Side-chain and backbone requirements for a minibinder against archaeal BtuD

A site that mixes nonpolar side chains with charged and polar groups poses a double problem: a binder must cover the greasy surface closely while replacing the hydrogen bonds to water that buried polar atoms give up. The site examined here spanned strands, loops and helices of archaeal BtuD, the ATP-binding protein of a vitamin B12 importer. All structures and binding effects described, however plausible, were computed rather than measured.

Target sequence: MTLPKVLILDEPTIGLDTQTRRRLWDYIKKVNESGTTIFLTTHYMDEADLVSNWIDILDHGKIIASGVPAELKNALGRDMVYIETSNDAAATEALKSLESVREVKAASQGLVVTINVDGTHLLPQIMNMLKDKGIEISSINLKKPTLDDVFVHYTGRDIRNAGAEKLHRIMPKVVR

Starting sequence of the 67-residue minibinder: QSERPVELVFKASDPLFVAPSPGATEEVRRLARRVARRFGRSDDDILFASGGDDDVVDVLRRLLRAQ

Backbone model:
Amino acid sequence: MTLPKVLILDEPTIGLDTQTRRRLWDYIKKVNESGTTIFLTTHYMDEADLVSNWIDILDHGKIIASGVPAELKNALGRDMVYIETSNDAAATEALKSLESVREVKAASQGLVVTINVDGTHLLPQIMNMLKDKGIEISSINLKKPTLDDVFVHYTGRDIRNAGAEKLHRIMPKVVR
Amino acid sequence: QSERPVELVFKASDPLFVAPSPGATEEVRRLARRVARRFGRSDDDILFASGGDDDVVDVLRRLLRAQ
């Protein structure tokens, strides 16, 4: 039996446990490396990120965004710093003075800081600056953009919210 | 019949993506059949497997053994 030239996988990991999903991803990559073109659908953004060379995001039957996973994430935005302080108002003003900070927004708890550089290098600078101003940091987390963030950006909705409930129920019934 | 829905979606080695609408799976199947016909490929050149209907792990294992 020869390898097919085109392999189409429709939600190939739905219903599988974590170990089996990872094994299937390895098999997908090996078949692709052997010369087979693979078209894959998935609603799992980690799967799309890990196995795909190119992604098309479909919304209501139309392609609304396309690209290499890394480029889609980079085009969306930069690293985000989630920070809780003793004085969020003062911290906001101090953070806005930094060239590397694009935006500071209030969140339900603390601040969300969008930065235009690698946050790994910026975190120590932020911590030192706030410390020098007498502002205590109770929590600080650096998060890099994900494909879930890209999906929300282009569709205006989280795939895991109300639409995700409909998606989950429909996807299992259709494929079964 | 000049309607060309998604030629860019079917680059070699390029995978497809999330389809949140209820009809997206059937839409993908139709697109895959159109791609196959455009490349002049027979049914033996195209294999379709669905996570809900097929044992995709077994399909992939068999393809790897055929190398």

Every mutation was made in the binder, on the best design available at that point, called the baseline. The starting design could not be placed reliably on the target.

In trial 1, the Asp45Glu form was predicted to perform on a par with the baseline and was not kept. The mutation lengthened an acidic side chain in the binder's second strand, but neither version had a dependable binding position from which to read contacts.

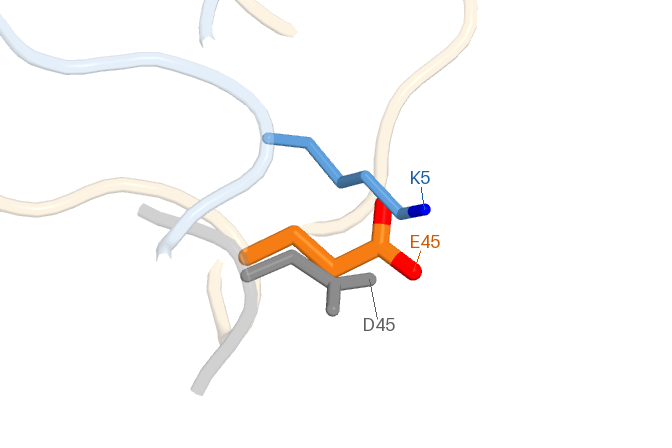
Asp45Glu near target Lys5, with the old side chain in gray, the new one in orange and target residues in blue. Only one of the repeated predictions is pictured each time, with dashes for its possible hydrogen bonds; a bond that most other predictions lack is treated as absent in the text.

In trial 2, the binder with Pro5His was a comparable hit to the baseline in the predictions. Replacing a rigid loop proline with a polar, more flexible residue left the binding mode unresolved, and Pro5 stayed.

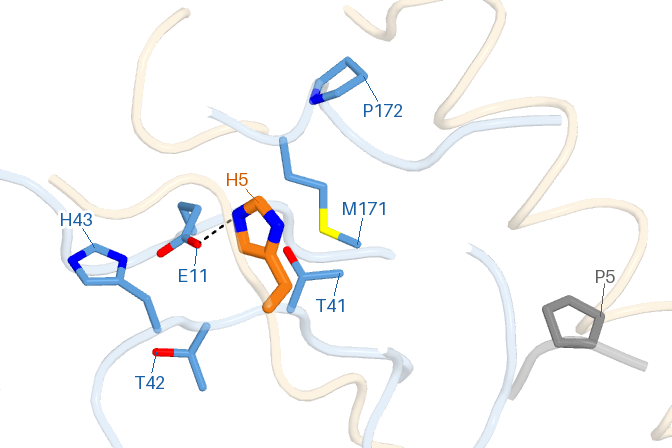
Pro5His with target Glu11, Thr41, Thr42 and His43, the old binder overlaid on the new pose.

In trial 3, Lys11Val + Leu16Ile + Thr25Asn + Gly51Ile yielded a looser predicted binder and was discarded. The mutations fell in two loops, the first strand and the first helix. With no trustworthy complex before or after, the decline could not be traced to any of them.

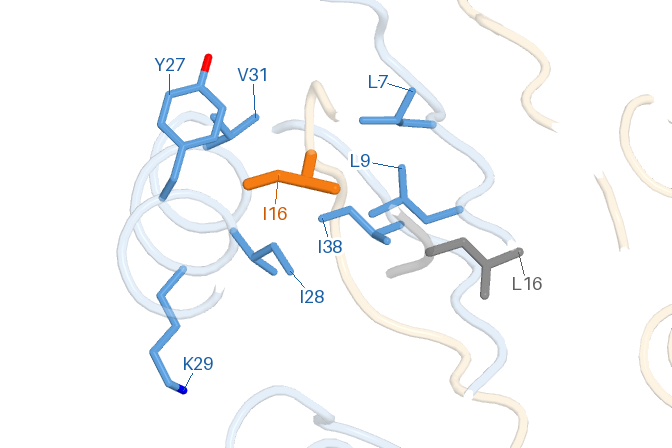
Leu16Ile among target Leu7, Tyr27, Ile28 and Ile38, the old binder overlaid on the new pose.

In trial 4, the Pro20Ala form performed about as well as the baseline in the calculations and was not adopted. Alanine restored a backbone NH to the first strand, but it found no lasting contact with the target.

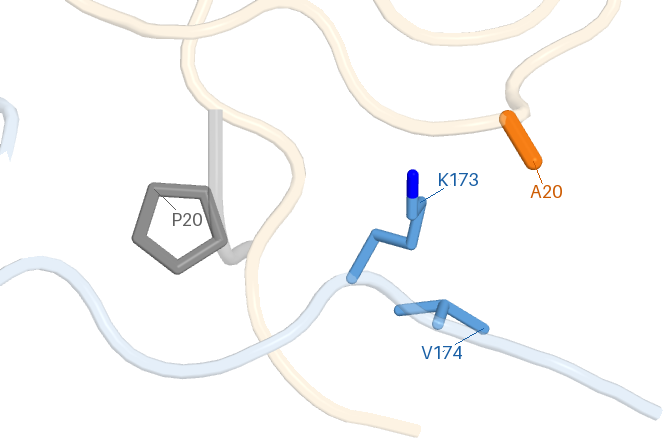
Pro20Ala with target Lys173 and Val174, the old binder overlaid on the new pose.

In trial 5, the binder with Leu16Tyr + Ile46Ser + Gly51Ala + Ala66Ile was a weaker predicted hit than the baseline and was dropped. Both strands exchanged an aliphatic side chain for a hydroxyl-bearing one, while a loop and the second helix gained bulk. The placement remained too uncertain to explain the result.

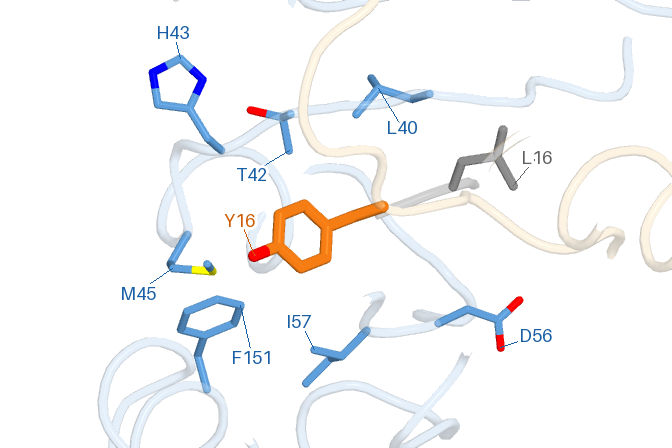
Leu16Tyr with target Leu40, Thr42, Met45, Ile57 and Phe151.

In trial 6, Val9Lys + Gly51Val + Leu60Trp + Leu63Met gave looser modelled binding, again without a reliable complex, and the starting design remained the baseline. All the sets that replaced loop residue Gly51 had fared worse. This may reflect a need for glycine's flexibility, although that position was never changed alone.

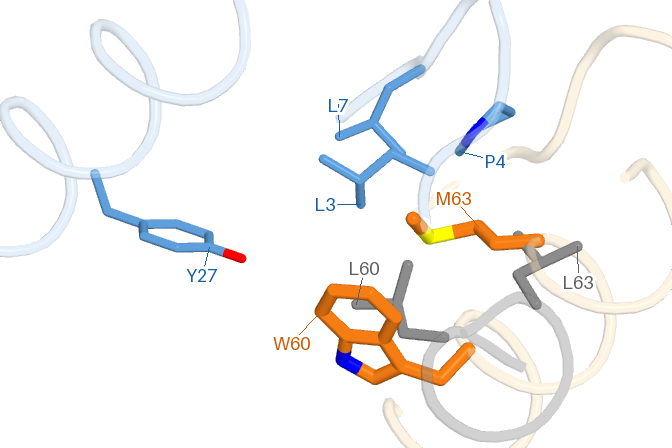
Leu63Met and Leu60Trp with target Leu3, Pro4, Leu7 and Tyr27, the old binder overlaid on the new pose.

In trial 7, the Val9Arg + Lys11Thr + Leu16Ile + Ala49Val form was predicted to perform better than the baseline and replaced it. A defined interface now appeared. In the first strand, Ile16 nestled against target Ile38, Leu40, Val51 and Ser52. In the second, Val49 formed backbone hydrogen bonds with target Ile8 and Asp10 and rested against target Leu9. Of the loop residues, Arg9 grazed target Trp54 and Thr11 made no persistent contact.

Isoleucine and valine are beta-branched and favor extended backbones, so they may have helped the strands pair with the target. No mutation could be credited individually, however, and Leu16Ile had also been part of the unsuccessful set in trial 3.

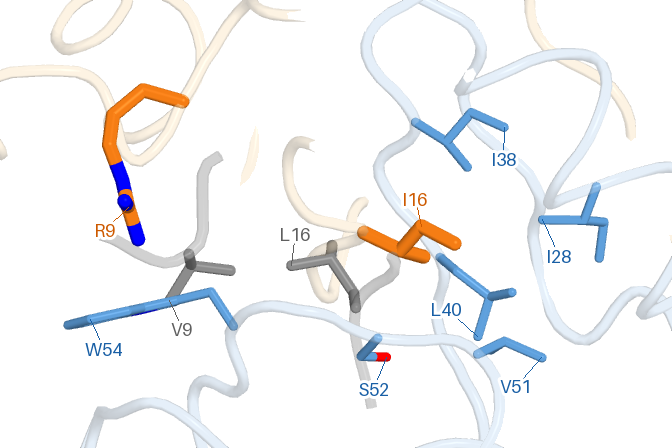
Leu16Ile and Val9Arg with target Ile38, Leu40, Val51, Ser52 and Trp54, the old binder overlaid on the new pose.

In trial 8, the binder with Gly23Phe was computed to be a comparable hit to the baseline and was not retained. The loop glycine had lacked a stable partner, whereas phenylalanine lay against target Leu58. Binder Val18 meanwhile lost its backbone hydrogen bond with target Leu40, which may have offset the added nonpolar contact.

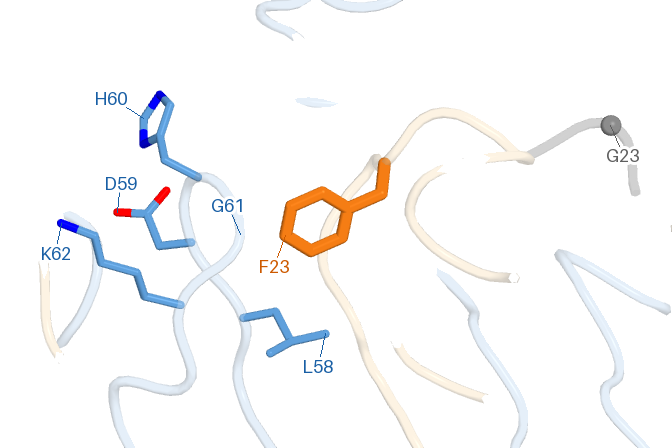
Gly23Phe with target Leu58 through Lys62, the old binder overlaid on the new pose.

In trial 9, Leu47Tyr yielded a looser predicted binder and was rejected. Leu47, in the second strand, had fitted against target Pro4 and Leu7 while its backbone paired with target Val6 and Ile8. With tyrosine, the binder could no longer be placed with confidence. The larger, rigid ring and its hydroxyl were probably a poor match for this nonpolar patch.

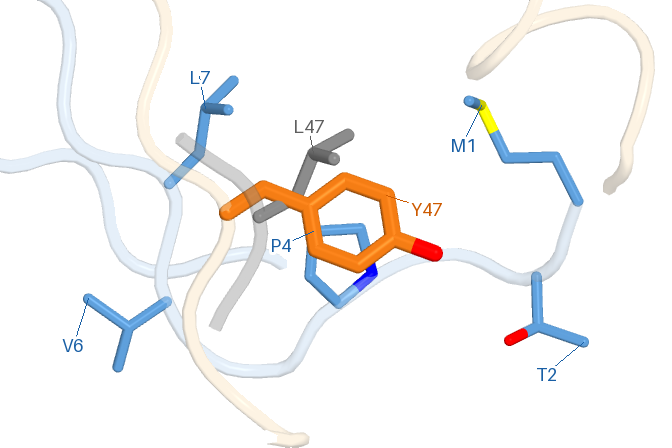
Leu47Tyr with target Met1, Thr2, Pro4, Val6 and Leu7.

In trial 10, the Pro20Ala form performed far better than the baseline in the predictions and was carried forward. Proline had only brushed target Thr41. The binder now shifted, and Ala20 packed against target Met45 and Ile55 and made backbone hydrogen bonds with target Asp56 and Leu58. Binder Ile16 gained contact with target Asn32 and a backbone bond with target Asn53, and binder Asp14 hydrogen-bonded to target Thr37. The backbone bond between binder Val18 and target Leu40 was lost, as was a potentially repulsive approach of binder Arg61 to target Arg23.

Proline has no amide hydrogen to donate, so its removal plausibly let the first strand pair more fully with the target. The same mutation had been neutral in trial 4, suggesting that the freed backbone became useful only once the trial 7 mutations had established an interface.

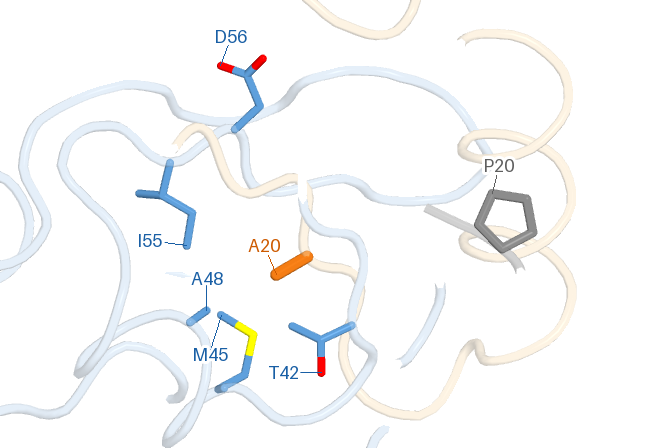
Pro20Ala with target Thr42, Met45, Ala48, Ile55 and Asp56, the old binder overlaid on the new pose.

In trial 11, the binder with Phe17Asn was a far weaker predicted hit and was discarded. Phe17, in the first strand, had covered target Thr37, Phe39 and Trp54 while pairing with the backbone of target Ile38 and Leu40. The asparagine variant had no well-defined binding position. A small polar amide presumably could not replace the aromatic packing, and asparagine is also less suited to strands.

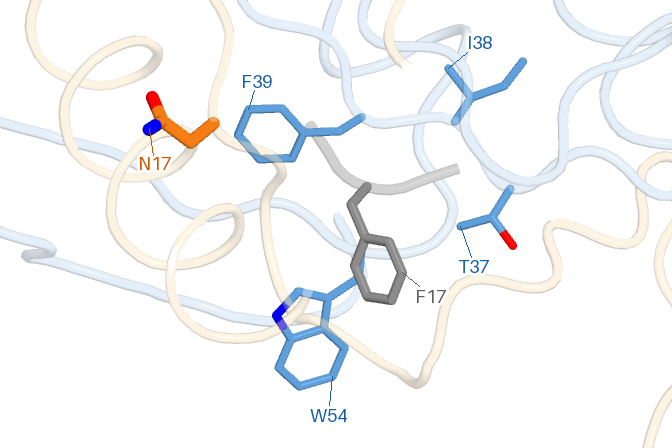
Phe17Asn with target Thr37, Ile38, Phe39 and Trp54, the variant overlaid on the earlier design's pose.

In trial 12, Ser50Asn produced much looser modelled binding, so serine was kept. At the end of the second strand, Ser50 had sat closely against target Asp10 and hydrogen-bonded to it, whereas asparagine made only glancing contact. In the first helix, Val28 lost contacts with target Thr41 and Thr42, and Ala32 with target Thr41. A new contact between binder Leu63 and target Leu7 did not compensate. The longer side chain apparently could not reproduce serine's bonding geometry and may have displaced the helix.

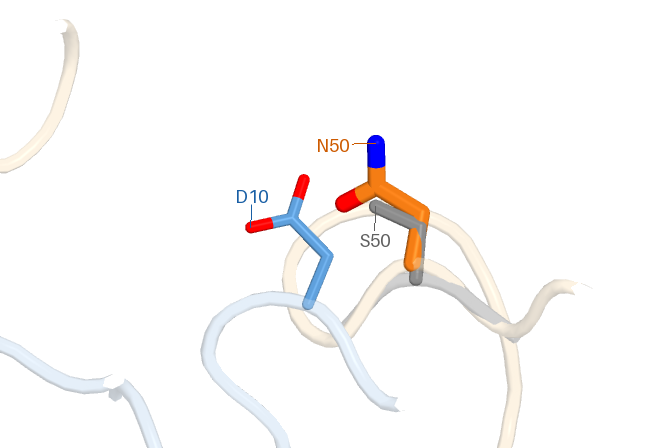
Ser50Asn beside target Asp10.

In trial 13, the Pro15Gly form was predicted to outperform the baseline and took its place. At the start of the first strand, glycine kept the backbone bond with target Ile38 and traded proline's packing against target Asn53 for a hydrogen bond from its backbone to target Asn32. Elsewhere, binder Leu63 gained contact with target Leu7, and binder Asp14 lost its bond to target Thr37. Glycine's free NH and wider range of backbone angles probably helped this end of the strand settle.

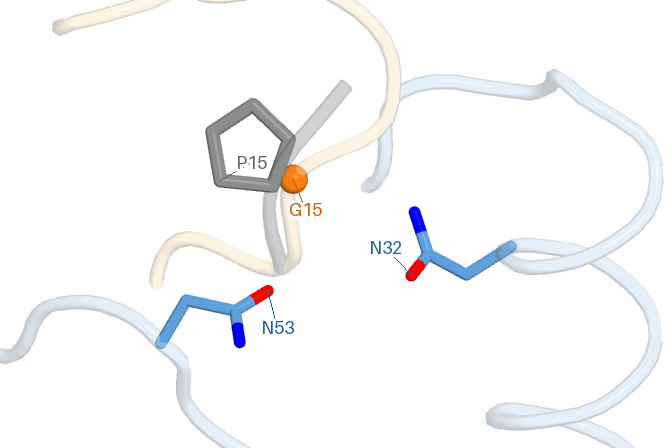
Pro15Gly with target Asn32 and Asn53.

In trial 14, the binder with Ser21Pro + Arg29Asn + Leu47Met + Arg61Lys was a far weaker hit in the calculations and was dropped. Ser21, closing the first strand, had hydrogen-bonded to the backbones of target Thr42 and Leu58, but proline merely skimmed target Leu58 and Phe151. In the first helix, neutral Asn29 could not maintain arginine's salt bridge with target Asp10. Met47 and Lys61 preserved their predecessors' contacts.

The binder also shifted, gaining contacts with target Lys5, Val6 and Ile8 but losing others, including the hydrogen bonds of its own Gly15. The new proline and the lost salt bridge were the likeliest causes, though neither was tested separately.

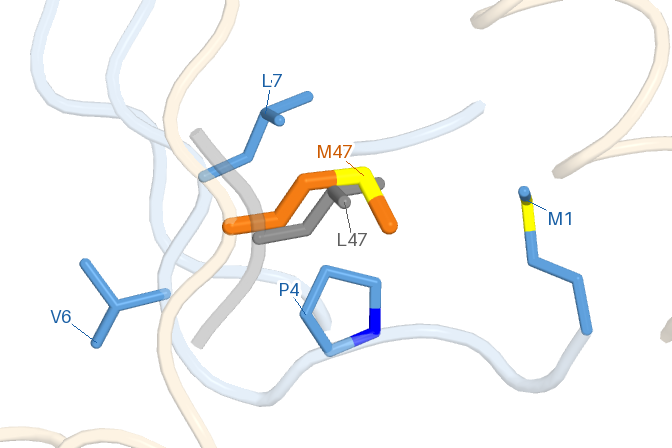
Leu47Met with target Met1, Pro4, Val6 and Leu7.

In trial 15, Glu3Asp + Ile16Thr + Ala19Tyr + Ser50Ala yielded a much looser predicted binder and was rejected. Ile16 had contacted target Lys29, Asn32, Ile38, Val51 and Ser52 and paired with the backbone of target Asn53 and Trp54. The smaller, more polar threonine retained only the Ser52 contact. Ala19 had lain against target Phe39 and paired with target Leu40 and Thr42, all of which tyrosine exchanged for contact with target Leu58.

Ala50 lacked the hydroxyl to bond with target Asp10, and the shorter loop residue Asp3 scarcely reached target Lys62. Disrupted pairing of the first strand was a plausible cause, but the individual effects could not be separated.

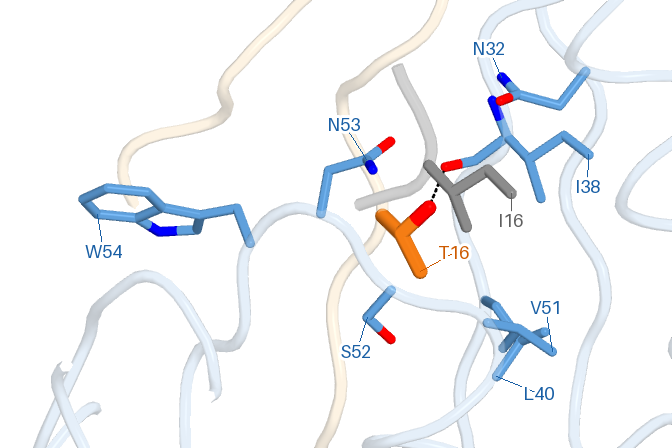
Ile16Thr with target Asn32, Ile38, Leu40 and Val51 through Trp54.

In trial 16, the Ala20Thr + Gly23Ala + Leu47Ile + Arg62Lys form was predicted to perform worse than the baseline and was not kept. Thr20 preserved alanine's contacts and added others with target Thr42, Ala48 and Ile57, including a hydrogen bond to the Thr42 backbone. However, binder Ser21 lost its backbone bond to that residue, Val28 lost its packing there, and binder Val18 parted from target Ile55. Ala23 gave up glycine's backbone bond with target His43 and only grazed target Arg157.

Ile47 matched leucine's contacts, and Lys62, in the second helix, lost a marginal contact with target Met1. Extra bulk at binder positions 20 and 23 may have crowded the neighboring backbone, although neither mutation was isolated.

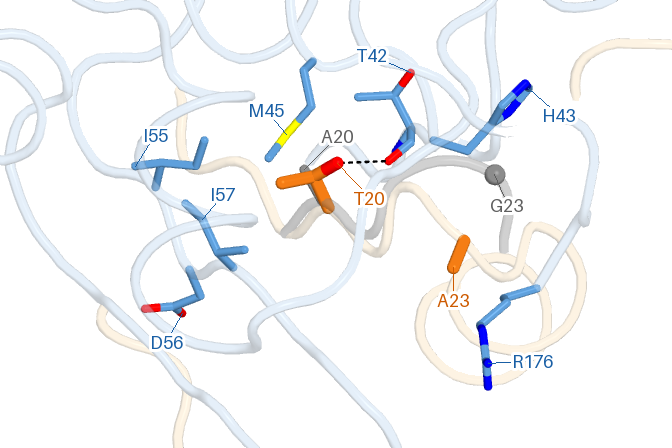
Ala20Thr and Gly23Ala with target Thr42, His43, Met45, Ile55 and Ile57, the old binder overlaid on the new pose.

The best design overall came from trial 13 and carried Val9Arg + Lys11Thr + Pro15Gly + Leu16Ile + Pro20Ala + Ala49Val. It was predicted to bind far better than the starting design, through a confidently modelled interface.

Final sequence: QSERPVELRFTASDGIFVAASPGATEEVRRLARRVARRFGRSDDDILFVSGGDDDVVDVLRRLLRAQ

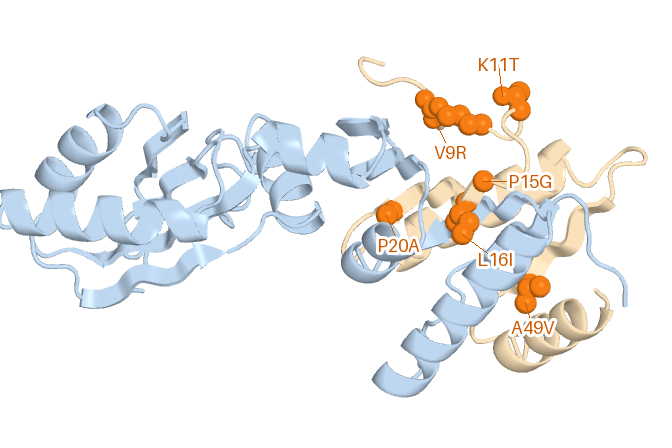
The whole final complex, with the target in pale blue, the binder in pale orange and side chains that differ from the start as orange spheres.

Against this target, the predictions favored a binder that paired its strands with the target's backbone. Binder residues 15 to 21 ran between target segments 38 to 42 and 53 to 58. This strand did best with glycine at 15, a branched hydrophobic residue at 16, an aromatic ring at 17, small side chains at 19 and 20, and serine at 21, with glycine in the following loop at 23. Binder residues 45 to 51 paired with target residues 5 to 10, favoring aliphatic side chains at 47 and 49 and a short hydroxyl-bearing one at 50. Binder Ser50 and Arg29 together engaged target Asp10, while binder Val56, Leu60 and Leu64 covered the target helix around Tyr27.

Single mutations supported the preferences at binder positions 15, 17, 20, 47 and 50, whereas the rest were inferred from grouped mutations or modelled contacts. The predictions argued against proline within the first strand, polar replacements for its hydrophobic anchors, tyrosine at 47 and asparagine at 50. They also gave no reward for added side-chain contacts that came at the expense of backbone pairing.